User: A binder for Lactiplantibacillus 8-oxo-dGTP diphosphatase has to displace water from a surface that mixes oily side chains, charges and exposed backbone. What chemistry suits that site?

Target: MVQIIAHTLVTAGHDILILKRNQVEHGRPNVDASYWDLPGGCALANELPQVAAKRECWEETGLKVQTERVIWEDSTFDKAKNQVYTRLVYSAQAFVTRPTVNLDLTEHMAFLWMKPELILTNIRIVPYLKPILTRLV

Starting 64-residue minibinder: GIKFIVFRTVEGGDISDEDLKDIGRQVYNNVSEKAKTKSKEGVRKYFDELKEGFPNIDFKLEFL

Here is the predicted structure of the unmutated complex.
Amino acid sequence: MVQIIAHTLVTAGHDILILKRNQVEHGRPNVDASYWDLPGGCALANELPQVAAKRECWEETGLKVQTERVIWEDSTFDKAKNQVYTRLVYSAQAFVTRPTVNLDLTEHMAFLWMKPELILTNIRIVPYLKPILTRLV
Amino acid sequence: GIKFIVFRTVEGGDISDEDLKDIGRQVYNNVSEKAKTKSKEGVRKYFDELKEGFPNIDFKLEFL
């Protein structure tokens, strides 16, 4: 079975919202703790991917966004879990310049609003995000 | 309180002073929020972890 991972690329003007995950989550080290990522996570059972993207964004940041469209898809096979993951990234616009973020500190330690070109040259980001931001520069 | 000194690194850093100040202000805000509930040691650990995500910018954390 395929596990859907759904993200939002939230823009406010020229900036996008990126989050840094905690190094320890639920008493276990987070594998991607050193990397910045987009809001997002696994879709729940019987959950539409766009609903998952919006739900995760709300839970993680307090932002209520409208997804515009899928701007990126890729799939990978995790051999250790014997699991295919399909990643969907939705574009989303903020209603104001840099809306207030209420970060869920149980999962993430920090957030930034930052231009794609600055992210690519100055921020350690998860590998999947690099080609996405490159297309936006 | 907390005082930051933001420096531009030589490697790959073509970042304007304005953008560097903006990044520094956002980092300061994230660290300041943690400082409300953590000890100085806890804030230092948080800052060191946060710095790992910025390979091309050098940040300096000072307490007043």
């Amino acid at each position: 079975m395929v596990q859907i991972i759904a993200h939002t690329l939230v823009t406010a003007g020229h900036d996008i919202l990126i989050l840094k995950r905690n190094q320890v989550e639920h008493g276990r080290p987070n594998v991607d703790a050193s990397y910045w990522d987009l809001p997002g996570g696994c879709a729940l059972a019987n959950e539409l991917p766009q609903v998952a993207a919006k739900r995760e964004c709300w839970e993680e940041t307090g932002l209520k966004v409208q997804t515009e469209r899928v701007i990126w898809e890729d799939s990978t096979f995790d051999k250790a879990k014997n699991q295919v993951y399909t990643r969907l990234v939705y574009s989303a616009q903020a209603f104001v310049t840099r809306p207030t973020v209420n970060l869920d500190l149980t999962e993430h330690m920090a957030f930034l609003w930052m231009k794609p070109e600055l992210i690519l040259t100055n921020i350690r980001i998860v590998p999947y995000l690099k080609p996405i931001l490159t297309r936006l520069v | 309180g907390i005082k930051f000194i933001v420096f531009r690194t030589v490697e790959g850093g073509d970042i304007s002073d304005e953008d560097l100040k903006d990044i520094g202000r956002q980092v300061y805000n994230n660290v300041s929020e943690k400082a409300k509930t953590k000890s100085k040691e806890g804030v230092r650990k948080y800052f060191d972890e946060l710095k790992e995500g910025f390979p091309n910018i050098d940040f300096k954390l000072e307490f007043l």

Reply: Comparing mutants shows which trade-offs matter. None of these binders has been made or tested; all structures and binding effects are predictions.

User: Can I order p.Leu50Arg without worrying about losing binding?

Reply: No, predicted binding drops sharply. Leu50, in the binder's second helix, rests against target Lys20 and Trp36. Arginine gives up that packing for contact with target Met109 and hydrogen bonds involving backbone atoms, while binder Tyr46 loses its own packing against Met109. A long, charged side chain probably fits this greasy spot poorly.

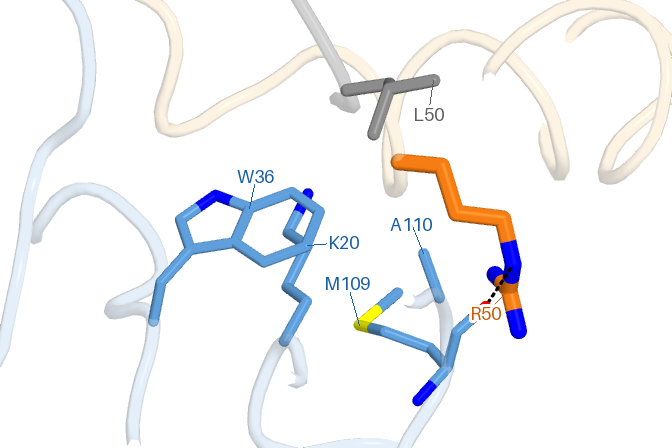
The p.Leu50Arg site, with the old side chain gray, the new one orange, and target Lys20, Trp36, Met109 and Ala110 blue. Dashes in these pictures mark polar contacts in a single prediction; the discussion ignores those that don't recur across predictions.

User: Would p.Leu50Trp + p.Glu52Asp outcompete the starting design?

Reply: No, it is predicted to lose by a wide margin. Tryptophan spreads across target Trp36, Met109, Ala110 and Leu112. On the same helix, the shorter aspartate loses glutamate's hydrogen bonds to target Gln23 and Ser34 and only grazes Arg124. Either added bulk or lost reach could be costly.

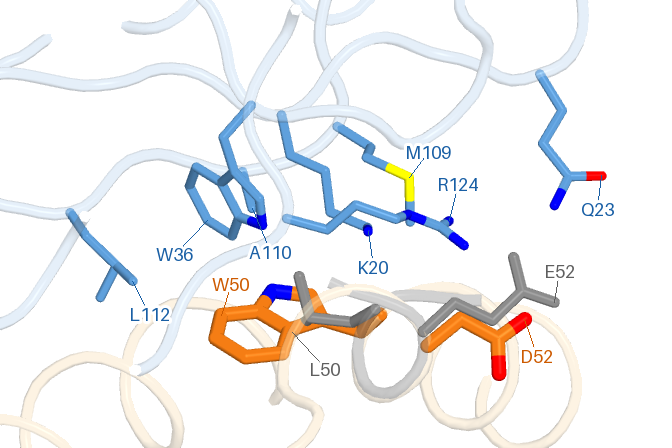
The p.Leu50Trp + p.Glu52Asp sites, with target residues including Gln23, Trp36, Leu112 and Arg124.

User: Is p.Tyr46Arg + p.Glu52Met a stronger binder than the start?

Reply: No, it is modelled as weaker. In the second helix, arginine preserves tyrosine's packing on target Met109 and the hydrogen bond to its backbone. Methionine cannot replace glutamate's bonds to target Gln23 and Ser34. That loss is a plausible cause, though neither mutation is isolated.

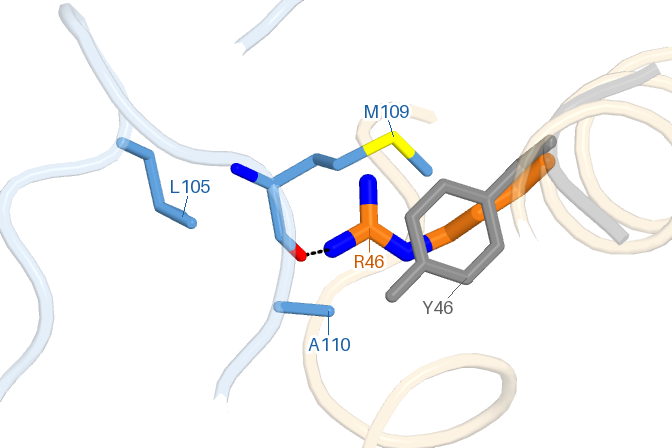
The p.Tyr46Arg mutation beside target Leu105, Met109 and Ala110.

User: Is the p.Pro55Ile version a better binder than the start?

Reply: Yes, it is predicted to be better, and it becomes the best design so far. Proline, in the loop after the second helix, only brushes target Asn122, Ile123 and Arg124. Isoleucine packs against all three and forms a backbone-to-backbone hydrogen bond with Asn122, while the backbone of binder Gly53 gains a bond to target Trp36. Unlike proline, isoleucine offers a backbone NH and a projecting hydrophobic side chain, and both probably help.

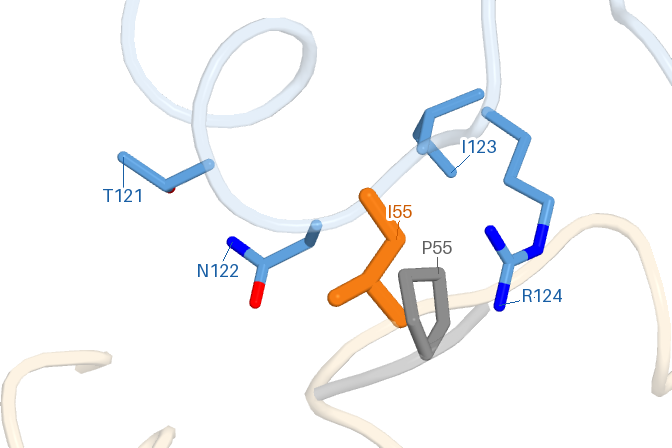
The p.Pro55Ile mutation alongside target Thr121, Asn122, Ile123 and Arg124.

User: True or false: adding p.Leu50Trp alone makes that design bind less tightly.

Reply: True, computed binding is weaker. Leucine touches target Trp36, and tryptophan reaches Ala110 and Leu112 as well, so lost contacts do not explain the result. Together with the arginine mutant, this suggests that the position prefers a hydrophobic side chain of moderate size.

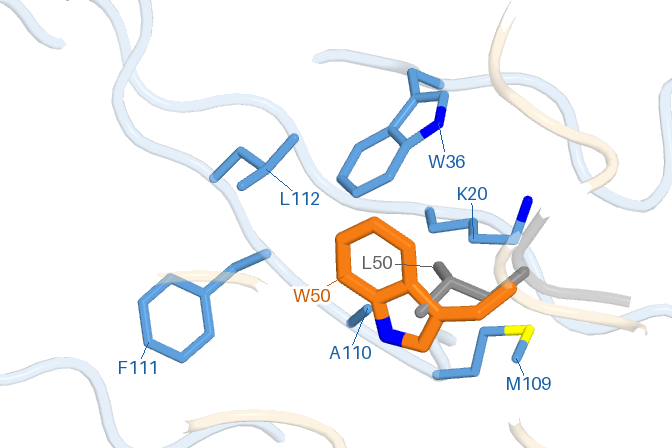
The p.Leu50Trp mutation among target residues including Trp36, Ala110 and Leu112.

User: Can I order p.Gln26Val without risking binding?

Reply: No, binding is expected to fall below the best design so far. Gln26, in the binder's first helix, lies against target Leu112 and Trp113 and hydrogen-bonds to the Trp113 backbone. With valine, the binder sits differently and this position meets target Ile123. Losing the amide may remove an anchor that sets the orientation.

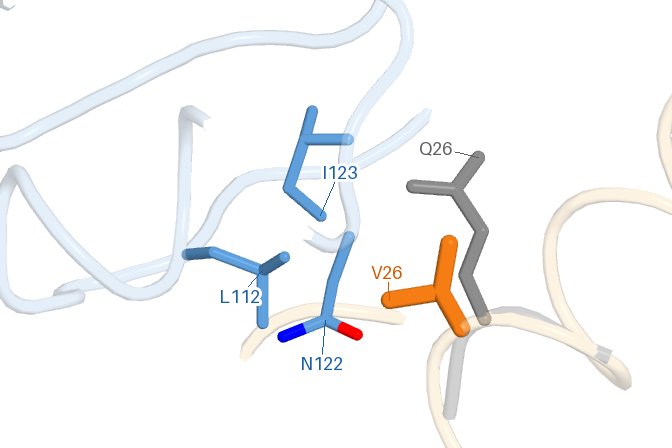
The p.Gln26Val site, with the old binder overlaid on the new pose, near target Leu112, Asn122 and Ile123.

User: Would p.Tyr46Phe outcompete the best design so far?

Reply: Plausibly not; the predictions are evenly matched, so tyrosine stays. Removing the hydroxyl costs the hydrogen bond to the backbone of target Met109, but the ring still leans on that residue. The bond appears dispensable.

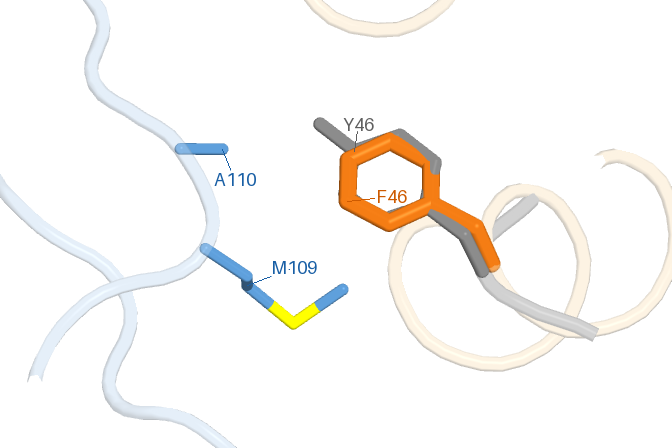
The p.Tyr46Phe mutation next to target Met109 and Ala110.

User: Is p.Ser32Ala + p.Lys34Val a stronger binder than the best design so far?

Reply: Yes, it is predicted to be stronger, and both mutations carry forward. In the first helix, serine has no lasting target contact and lysine only skims target Leu105 and Met109. Neither replacement engages the target, and binder Glu49 loses a contact with Met109, so the interface does not explain the gain. Alanine's preference for helices might steady the fold, but the credit belongs to the pair.

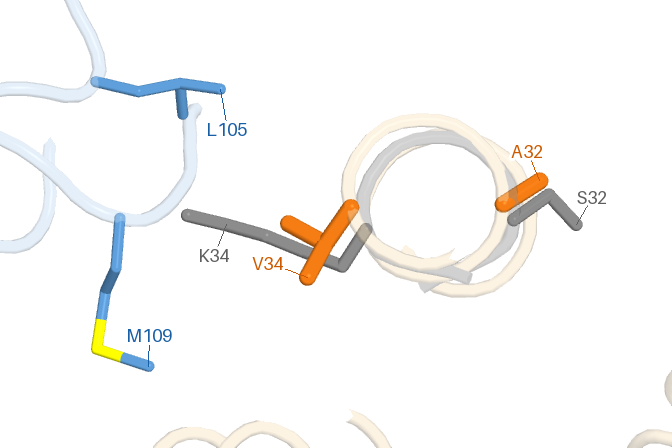
The p.Ser32Ala + p.Lys34Val sites, with target Leu105 and Met109.

User: Does adding p.Phe4Leu + p.Ile5Thr give a better binder?

Reply: Yes, modelled binding improves, making this the best design so far. Both positions lie in the binder's first strand, with no persistent target contact before or after. Elsewhere, binder Asp14 gains hydrogen bonds to target Thr121 and Asn122. The pair may act indirectly, by adjusting how the binder packs internally.

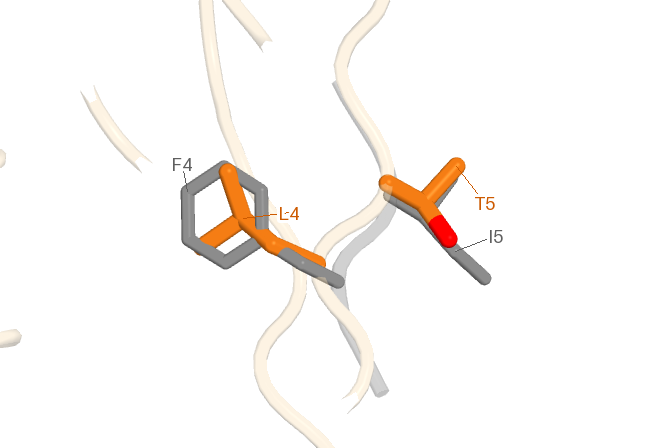
The p.Phe4Leu + p.Ile5Thr sites, with no target residue near enough to draw.

User: True or false: p.Asp22Pro + p.Gln26Ile binds less tightly than the best design so far.

Reply: True, far less tightly in the prediction. Proline removes aspartate's salt bridge to target Arg98 and may distort the first helix. Isoleucine still touches target Leu112 but loses the packing and hydrogen bond at Trp113. Binder Asp14 also loses its bonds, and binder Asn30 its packing against target Ala110, so the disruption extends beyond the mutated pair.

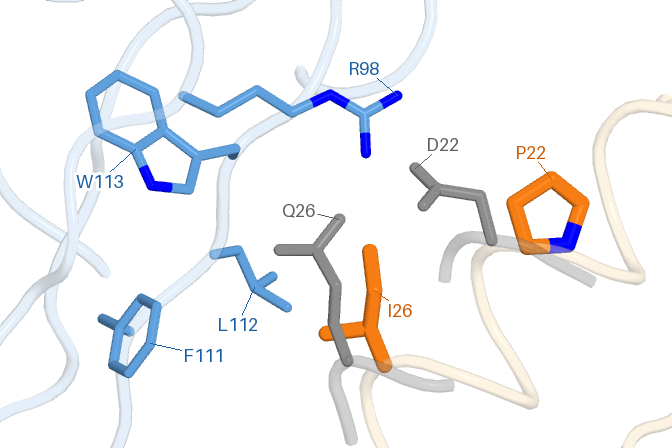
The p.Asp22Pro + p.Gln26Ile sites, with target Arg98, Phe111, Leu112 and Trp113.

User: Can I order p.Lys38Gln + p.Lys40Glu without losing binding?

Reply: Yes, predicted binding holds steady, though the pair is not carried forward. Binder position 38 is in a loop and 40 is in the second helix, and neither has a stable target contact in either version. That is probably why the sizeable change in charge makes little difference.

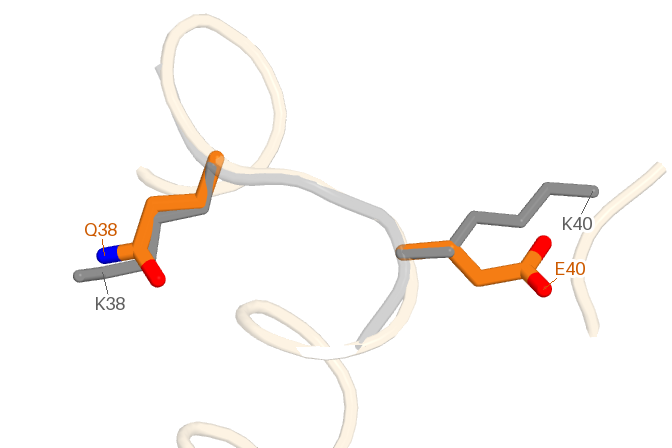
The p.Lys38Gln + p.Lys40Glu sites, with no target residue close enough to show.

User: Would p.Gln26Val + p.Asn30Ile outcompete the best design so far?

Reply: No, it is predicted to lose heavily. These first-helix amides hydrogen-bond to the target backbone, glutamine at Trp113 and asparagine at Phe111. Hydrocarbon side chains cannot do that, and the binder adopts another pose, with valine against target Ile123 and isoleucine against Met114 and Asn122. The target strand seems to need polar partners.

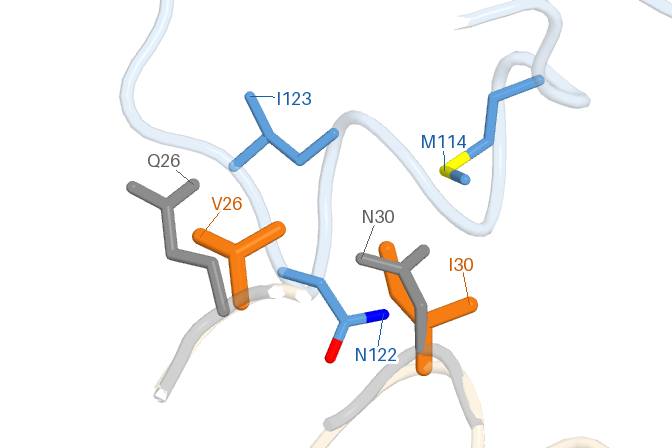
The p.Gln26Val + p.Asn30Ile sites, with the old binder overlaid on the new pose, near target Met114, Asn122 and Ile123.

User: Is p.Asp14Glu a stronger binder than the best design so far?

Reply: No, computed binding is about equivalent, so aspartate stays. The longer glutamate loses this binder loop's hydrogen bonds to target Thr121 and Asn122 and only grazes Leu118. Those bonds apparently add little, which also casts doubt on them as the reason for the earlier gain from the first-strand mutations.

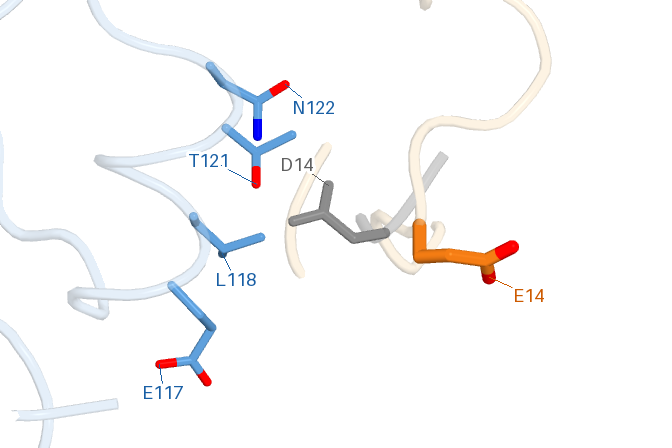
The p.Asp14Glu mutation near target Glu117, Leu118, Thr121 and Asn122.

User: Is the p.Gln26Asn + p.Ile55Glu version better than the best design so far?

Reply: No, it is predicted to be a poorer binder. Asparagine keeps the bond to the backbone of target Trp113 but no longer packs against that residue. Glutamate likewise keeps the backbone bond to target Asn122 but loses isoleucine's packing along Asn122, Ile123 and Arg124. Binder Asp14 loses its bonds too. Hydrogen bonds without the surrounding packing seem insufficient, though either mutation could dominate.

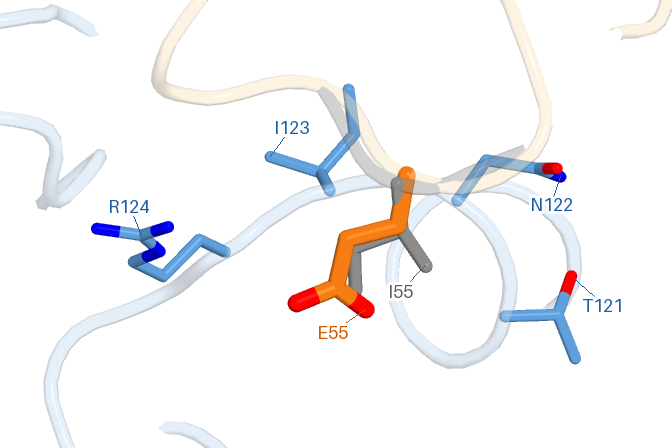
The p.Ile55Glu mutation beside target Thr121, Asn122, Ile123 and Arg124.

User: True or false: p.Asp14Asn binds less tightly than the best design so far.

Reply: False; predicted binding is roughly equal, and aspartate is retained. The neutral amide keeps the bonds to target Thr121 and Asn122 and adds one to the Glu117 backbone. Neither the charge nor the extra bond seems important in this loop.

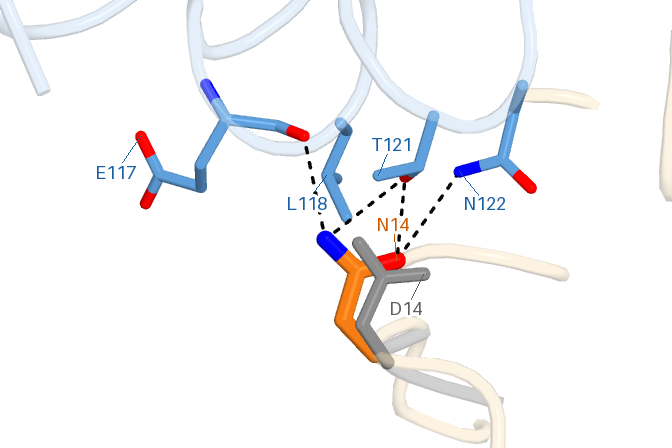
The p.Asp14Asn mutation with target Glu117, Leu118, Thr121 and Asn122.

User: Can I order p.Lys40Glu + p.Ile55Leu without giving up binding?

Reply: Yes, binding is expected to hold, leaving the best design so far unchanged. Binder position 40 remains clear of the target. Leucine keeps the backbone bond to target Asn122 and packs against Asn122 and Ile123, though no longer Arg124. A similar hydrophobic side chain appears to serve about as well.

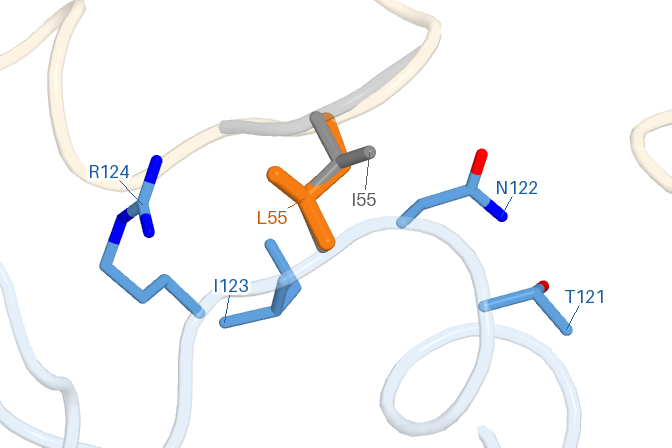
The p.Ile55Leu mutation alongside target Thr121, Asn122, Ile123 and Arg124.

User: Which design is best overall?

Reply: The one carrying p.Phe4Leu + p.Ile5Thr + p.Ser32Ala + p.Lys34Val + p.Pro55Ile. It is predicted to bind far better than the start, and its interface is modelled with confidence.

Final sequence: GIKLTVFRTVEGGDISDEDLKDIGRQVYNNVAEVAKTKSKEGVRKYFDELKEGFINIDFKLEFL

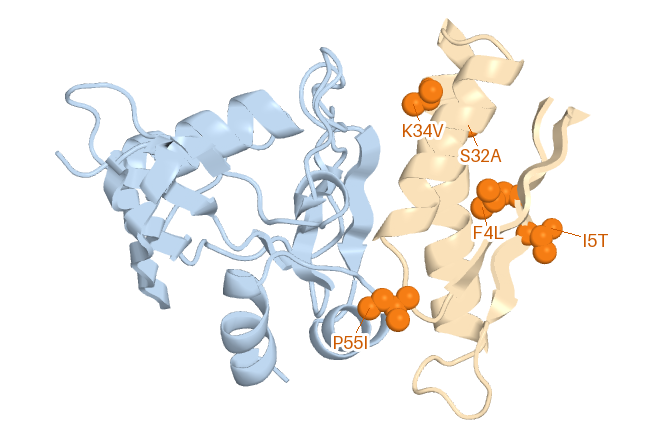
The whole final complex, with the target pale blue, the binder pale orange, and side chains that differ from the start as orange spheres.

User: What does this target want from a binder?

Reply: The predictions favor hydrogen bonds to the target backbone, supported by close packing. On the binder's first helix, that means the amides of Gln26 and Asn30 facing target Trp113 and Phe111. At binder position 55, it means isoleucine or leucine, pairing with the backbone of target Asn122 and resting against Ile123. They also favor leucine at 50 against target Trp36, and accept either tyrosine or phenylalanine at 46 against target Met109.

The modelled interface also includes salt bridges from binder Asp19 and Asp22 to target Lys115 and Arg98, a hydrogen bond from binder Glu52 to target Ser34, and binder Phe54 nestled among target Trp36, Leu112 and Ile123. No mutant isolates their contributions.

Binder positions 14, 38 and 40 tolerate the polar replacements tried, and paired mutations outside the interface can improve predicted binding. The predictions argue against arginine or tryptophan at 50, proline at 55, and trading the first-helix amides for hydrophobic side chains. Proline at 22, aspartate or methionine at 52, and glutamate at 55 are also suspect, though each appears only alongside another mutation.